# Fitting a nanobody to toxin ParE1/3/4

How can a binder satisfy exposed backbone, oily side chains and charges on one surface? This site on toxin ParE1/3/4 from Sphingomonas poses that problem: a strand needs hydrogen-bond partners, while the helices beside it mix nonpolar and acidic residues.

Target sequence: MSVFCVEPTADQRLDEIYEFTADLWGEQQADLYIQRLFDRFAAIAARRVPWRALPPDFGVPLYFARAEHHVVYWRERADRAIGIVTILHERMHQLERLRAVWEP

Starting nanobody: QVQLQESGGGLVQAGGSLRLSCAASGTISRARFTGWYRQAPGKERELVAGITRAGWTYYADSVKGRFTISRDNAKNTVYLQMNSLKPEDTAVYYCAVPLERISLSPGDYDYWGQGTQVTVSS

Predicted starting complex, target first:
Amino acid sequence: MSVFCVEPTADQRLDEIYEFTADLWGEQQADLYIQRLFDRFAAIAARRVPWRALPPDFGVPLYFARAEHHVVYWRERADRAIGIVTILHERMHQLERLRAVWEP
Amino acid sequence: QVQLQESGGGLVQAGGSLRLSCAASGTISRARFTGWYRQAPGKERELVAGITRAGWTYYADSVKGRFTISRDNAKNTVYLQMNSLKPEDTAVYYCAVPLERISLSPGDYDYWGQGTQVTVSS
């Protein structure tokens, strides 16, 4: 059984994504979008989606995968669950790649 | 003082239904995720179903289509509707919450109920 947890930074990002989506599209659409993100977290935990590793930077390995209009960053935990570390909008992910030491 | 209280267990014939309740009080009533676990004799505890405050649900493969988890925010209660029960569903059922996060990992759960027995006879 592949499981996940949502770390505090990602939890805050989920609240922000909800509020932004609700402001633009209403609460029903925000609920559906958040549910799709959670479905993606489960799929990531099962390793059923494409993912990539970030270049090493002196910490624990980090990975990322796309989810809708966002990019989900995650790590492996000692208990074999995954931790959802943070969630960036796809535009912010692209800016990170332009500044980063890693190239596609 | 802060409690999770399960109820609704009992003896039922195969094919029958039961509805379990998990009522939360105190700061637990604001938990962002509630999980239902079960433990059969001689087996490890397994996650059966879970629900976030926002309504996302998880089900183990062994119960999909038969069990439905739901929540009533006004009563701070999470329900597990169990239909088409089988003898293999016999276990003690526990609700549990991770206090400060959404997690499906049992190591992250801060509070557990006492458990309610479900027995499904042939």

Numbering runs sequentially along each chain, without an antibody scheme. Every structure and outcome here is a computed view of the interface, not a laboratory measurement.

Initially, the binder's CDR3 pairs backbones with target F4 and V6, and its CDR2 lies against target F38. Binder R32 forms salt bridges with target D11 and D15, as binder D108 does with target R77. Each design is made from, and compared with, the best so far, called the template.

## W56I and S105V

How would you describe the impact of W56I and S105V on binding?

Prediction: Negative, most likely. In CDR2, W56 touches target F4 and F38 and hydrogen-bonds to D39; isoleucine meets target Y18 and I34 instead. In CDR3, valine trades a hydrogen bond to target D79 for packing on V3, F4 and R77. Neither substitution can be blamed separately, and the template stays.

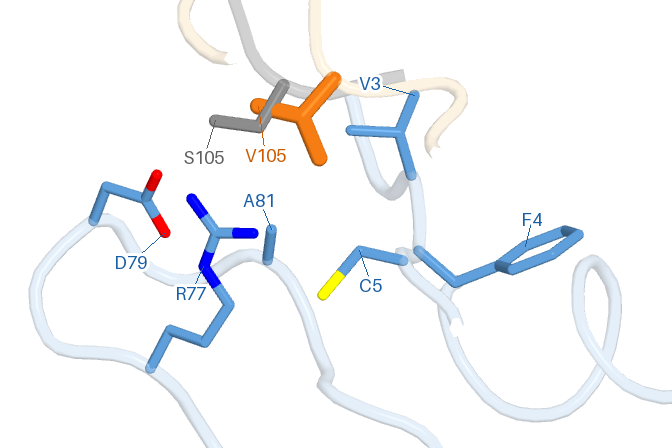
S105V near target V3, F4, R77 and D79, with the old side chain gray, the new one orange and target residues blue. The close-ups each come from a single predicted structure, whose polar contacts are dashed; the discussion ignores those that don't recur across predictions.

## Y58V

Determine whether binding rises after Y58V.

Prediction: Yes, it rises. This CDR2 tyrosine only grazes target M1, whereas valine packs against target F4. The pose shifts, with binder W56 leaving target F4 and D39 for Y18, I34 and Q35. The smaller side chain may let the loop settle better. This becomes the template.

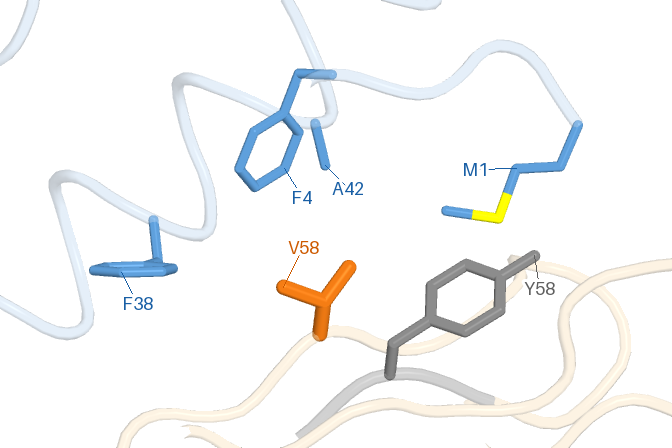
Y58V with target M1, F4, F38 and A42.

## I102S and S103D

Judge the I102S, S103D variant: does binding drop?

Prediction: Yes, steeply, and no reliable pose emerges. In the template's CDR3, I102 covers target V6 and F38, and S103 rests on target C5. Lost nonpolar contact or a charge against the strand could be responsible.

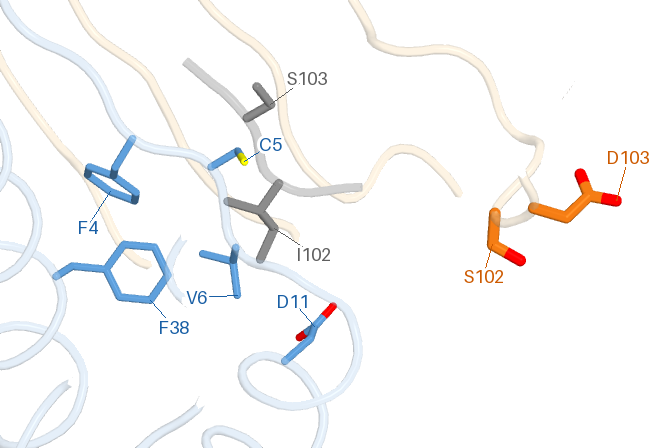
I102S and S103D laid onto the earlier pose, with target C5, V6 and F38.

## S103V

What impact does S103V have on binding?

Prediction: Strongly negative, most likely. This substitution alone leaves the binder without a convincing placement. Serine's spot against target C5 may be too tight for a branched side chain.

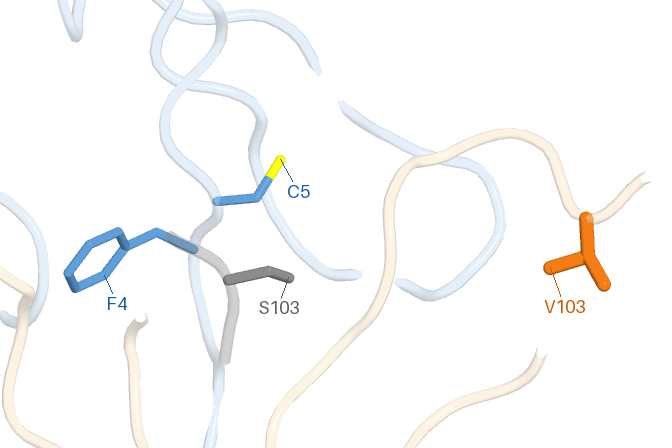
S103V laid onto the earlier pose, with target F4 and C5.

## L104W

Determine whether binding rises after L104W.

Prediction: No, it falls sharply, with no dependable pose. In CDR3, L104 packs on target V3 and F4 and pairs with F4's backbone. A bulky indole probably cannot fit while that pairing holds.

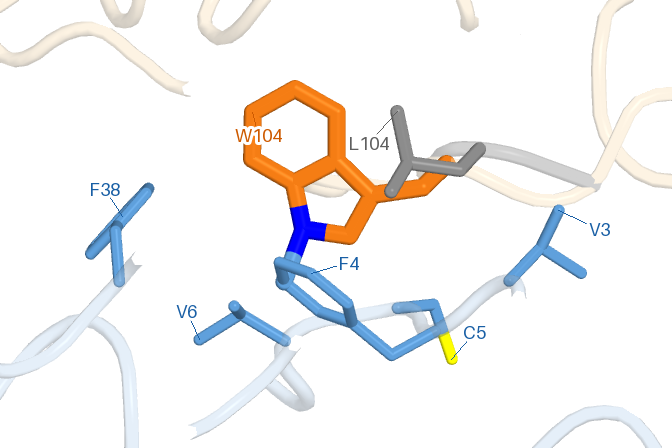
L104W with target V3, F4 and F38.

## I102V and L104T

Judge the I102V, L104T variant: does binding drop?

Prediction: No, it holds steady. Both residues keep their packing and backbone bonds, threonine adds a hydrogen bond to target F4's backbone, and binder S105 now touches target V3. Beta-branched residues generally suit strands, which may explain the tolerance. The template is unchanged.

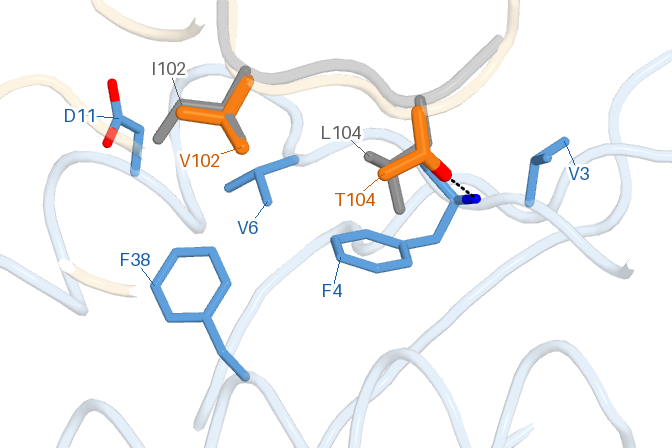
I102V and L104T with target V3, F4, V6 and F38.

## I102S and D108E

How would you describe the impact of I102S and D108E on binding?

Prediction: Very negative, most likely, and the pose becomes uncertain. Serine offers little cover for target V6 and F38, while glutamate lengthens the CDR3 acid that pairs with target R77. A second collapse involving I102S casts suspicion on it, without isolating it.

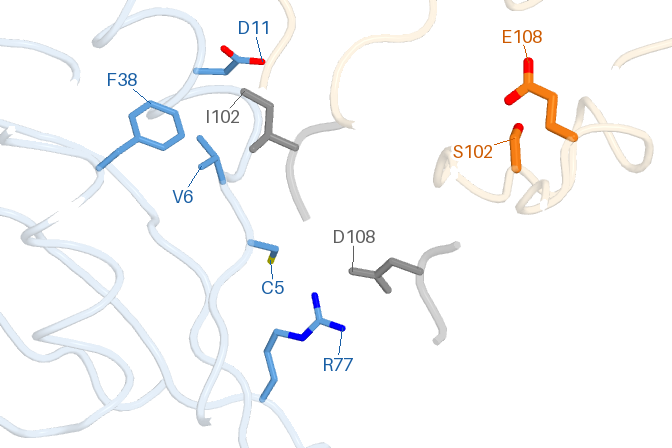
I102S and D108E laid onto the earlier pose, with target V6, F38 and R77.

## S105V and Y109L

Determine whether binding rises after S105V and Y109L.

Prediction: Yes, it rises. Valine gives up serine's hydrogen bond to target D79 and nestles against V3, R77 and A81, while framework L47 also reaches target V3. CDR3 position 109 makes no lasting contact before or after. Added packing is a plausible cause, although S105V also appeared in a poorer design and is never tested alone. Both substitutions enter the template.

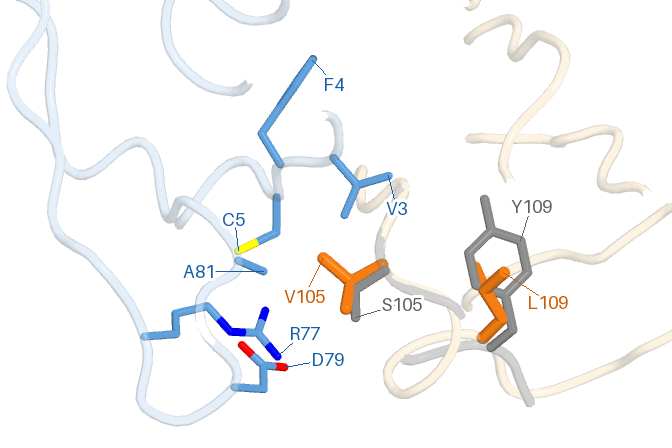
S105V and Y109L with target V3, R77, D79 and A81.

## G55Y and L104F

Judge the G55Y, L104F variant: does binding drop?

Prediction: Yes, it drops heavily. CDR2 position 55 still only brushes target Q35, and phenylalanine keeps leucine's contacts with target V3 and F4. Binder W56 loses a hydrogen bond to target D31's backbone, but the contacts hardly explain so large a fall.

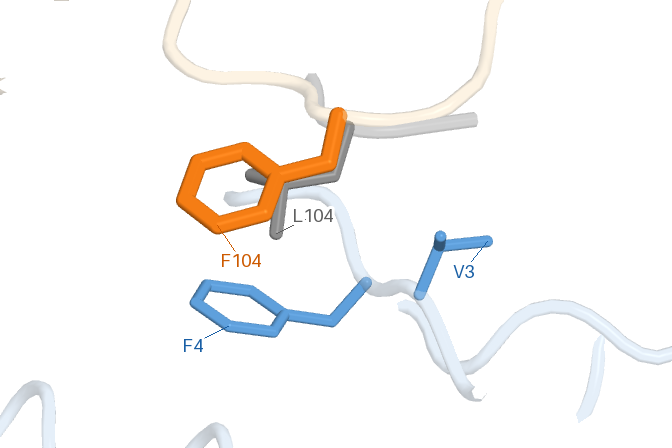
L104F with target V3 and F4.

## R32L and I102W

What impact do R32L and I102W have on binding?

Prediction: Negative, most likely. Leucine in CDR1 forfeits the salt bridge to target D11 and finds no replacement. Tryptophan preserves the backbone bond to target V6 and the packing on V6 and F38. The lost charge pair is the visible cost, though tryptophan's bulk may contribute.

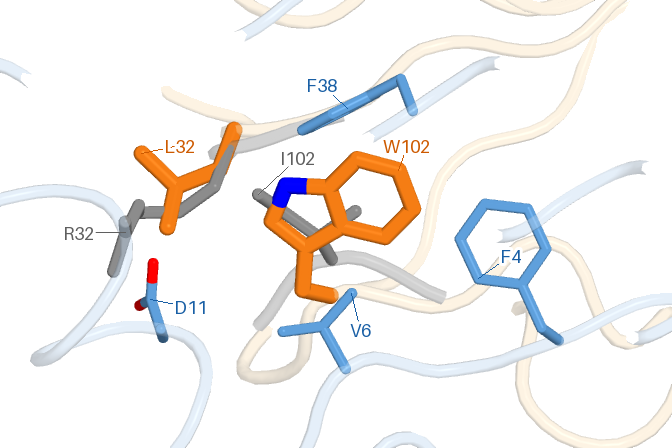
I102W and R32L with target V6, D11 and F38.

## G55D and W56F

Determine whether binding rises after G55D and W56F.

Prediction: No, it stays flat. Aspartate, like glycine, scarcely meets target Q35. Phenylalanine loses the hydrogen bond to target D31's backbone but packs on D31 and still covers Y18, I34, Q35 and F38, so that bond seems dispensable. The template stays.

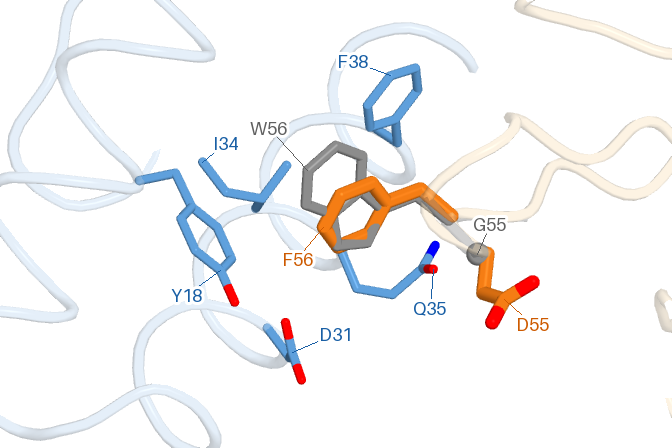
W56F and G55D with target Y18, D31, I34, Q35 and F38.

## T57N and L104G

Judge the T57N, L104G variant: does binding drop?

Prediction: Yes, severely, with no trustworthy pose. In the template, CDR2's T57 hydrogen-bonds through its backbone to target Q35, which asparagine could in principle also do. Glycine is the likelier problem, since it removes the packing on target V3 and F4 and loosens the backbone.

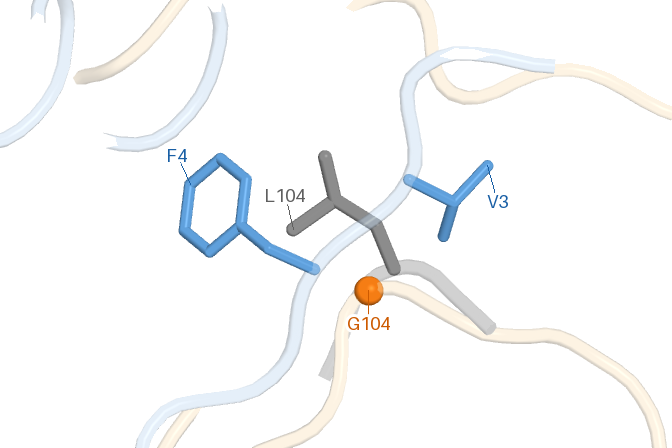
L104G with target V3 and F4.

## R101Y and L104S

How would you describe the impact of R101Y and L104S on binding?

Prediction: Strongly negative, most likely, and no clear pose forms. Tyrosine removes a positive CDR3 charge near target R77, but adds a ring. Serine may be too small to cover target V3 and F4, lacking even the methyl of the tolerated threonine. Either could be at fault.

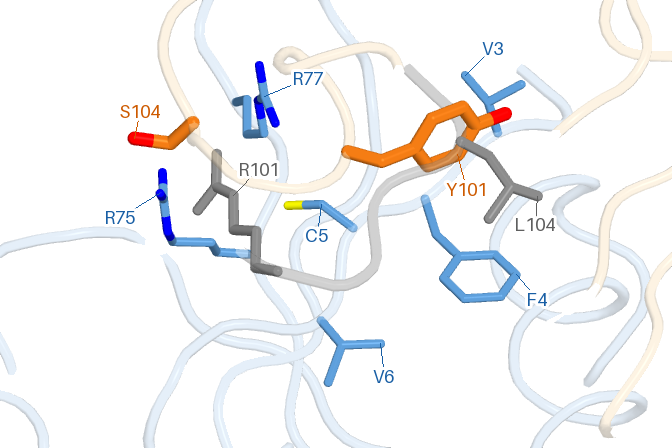
L104S and R101Y laid onto the earlier pose, with target V3, F4 and R77.

## W56I and S103W

Determine whether binding rises after W56I and S103W.

Prediction: No, it plunges, leaving the placement unresolved. Isoleucine shrinks the surface available for target Y18, I34, Q35 and F38. Tryptophan against target C5 is the stronger suspect, given that even valine is rejected there.

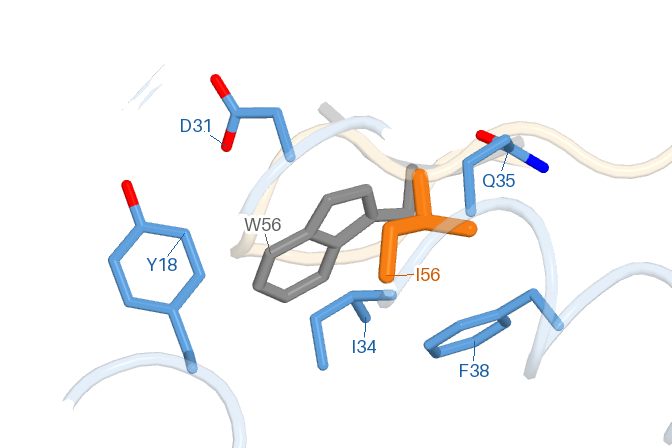
W56I laid onto the earlier pose, with target Y18, I34, Q35 and F38.

## I102H

Judge the I102H variant: does binding drop?

Prediction: No, it holds steady. Histidine keeps the contacts with target V6 and F38 and adds hydrogen bonds to D11. Binder R32 gains target D15, and binder A54 meets D31 and I34, but binder L47 and W56 lose contacts. The changes seem to cancel, and the template stays.

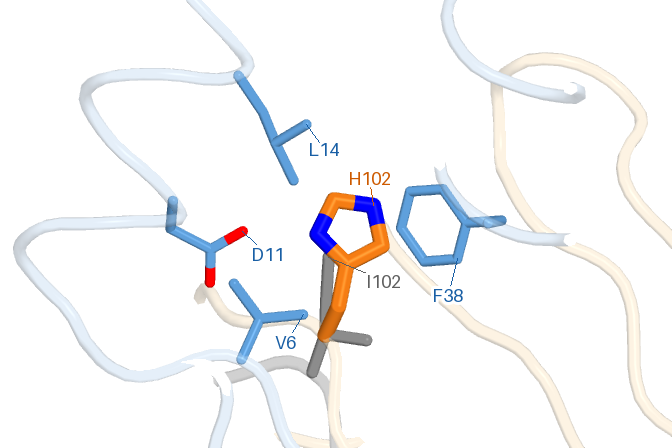
I102H with target V6, D11 and F38.

## R101S

What impact does R101S have on binding?

Prediction: Negligible, most likely. Serine removes the like charge near target R77 and only skims V6 and D11. Binder R32 gains target D15, and binder W56 moves from Y18 and I34 toward F4. Any repulsion apparently costs little, and the template keeps arginine.

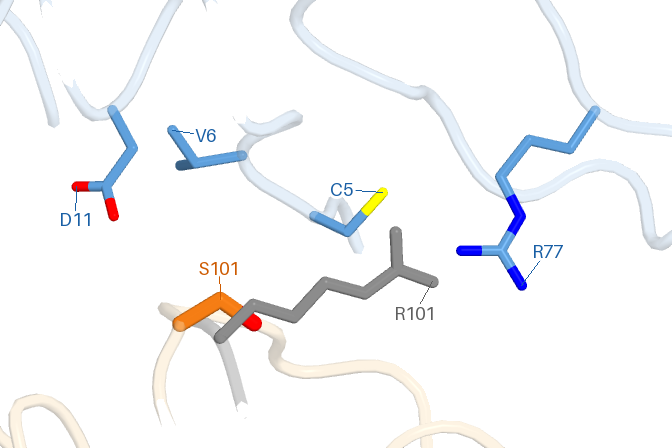
R101S with target V6, D11 and R77.

## A54G and G107S

Determine whether binding rises after A54G and G107S.

Prediction: Yes, it rises. In CDR2, A54 has no stable contact, whereas glycine's backbone hydrogen-bonds to target Q35. In CDR3, the new serine just reaches target R77 and D79. Binder W56 leaves target Y18, D31 and I34 and regains F4 and the hydrogen bond to D39. Glycine's flexibility may permit this, but the pair shares the credit and forms the new template.

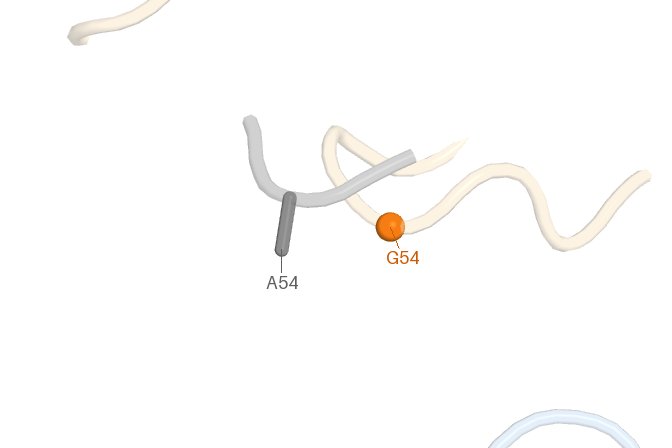
A close-up of A54G, with no target residue near enough to be drawn.

## W56I and E100N

Judge the W56I, E100N variant: does binding drop?

Prediction: No, it holds steady. Isoleucine loses target F4 and D39 but packs on I34, Q35 and F38, while CDR3 position 100 stays off the interface. Binder T57 replaces G54 in bonding to target Q35, and binder D61 forms a salt bridge with target R48, perhaps compensating. The template stays.

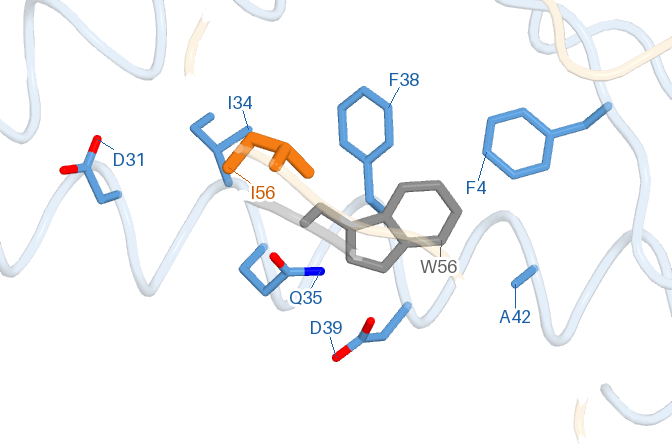
W56I with target F4, I34, Q35, F38 and D39.

## What this target asks of a binder

The best design carries A54G, Y58V, S105V, G107S and Y109L. It has a confidently modelled interface and is predicted to bind far better than the starting nanobody.

Final sequence: QVQLQESGGGLVQAGGSLRLSCAASGTISRARFTGWYRQAPGKERELVAGITRGGWTVYADSVKGRFTISRDNAKNTVYLQMNSLKPEDTAVYYCAVPLERISLVPSDLDYWGQGTQVTVSS

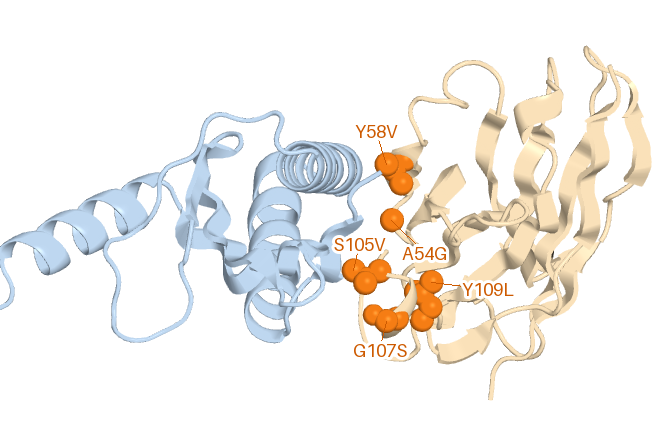
The whole final complex, with the target pale blue, the binder pale orange and side chains that differ from the start as orange spheres.

The predictions favor a CDR3 that pairs backbones with target F4 and V6. Binder position 102 needs enough side chain to cover target V6 and F38: isoleucine, valine and histidine serve. Position 103 is best left as serine against target C5. Position 104 suits leucine, or threonine alongside V102, and the best design puts valine at 105 against target V3, R77 and A81.

In CDR2, they favor a compact valine at 58, glycine at 54 (tested together with S107), and a hydrophobic residue at 56 against target Q35 and F38, where phenylalanine or isoleucine can replace tryptophan in some designs. The salt bridges from binder R32 to target D11 and binder D108 to target R77 seem worth keeping, though neither is tested alone.

The predictions argue against enlarging binder position 103 or placing tryptophan at 104. Less certainly, because these come with other substitutions, they disfavor serine at 102 and phenylalanine, glycine or serine at 104.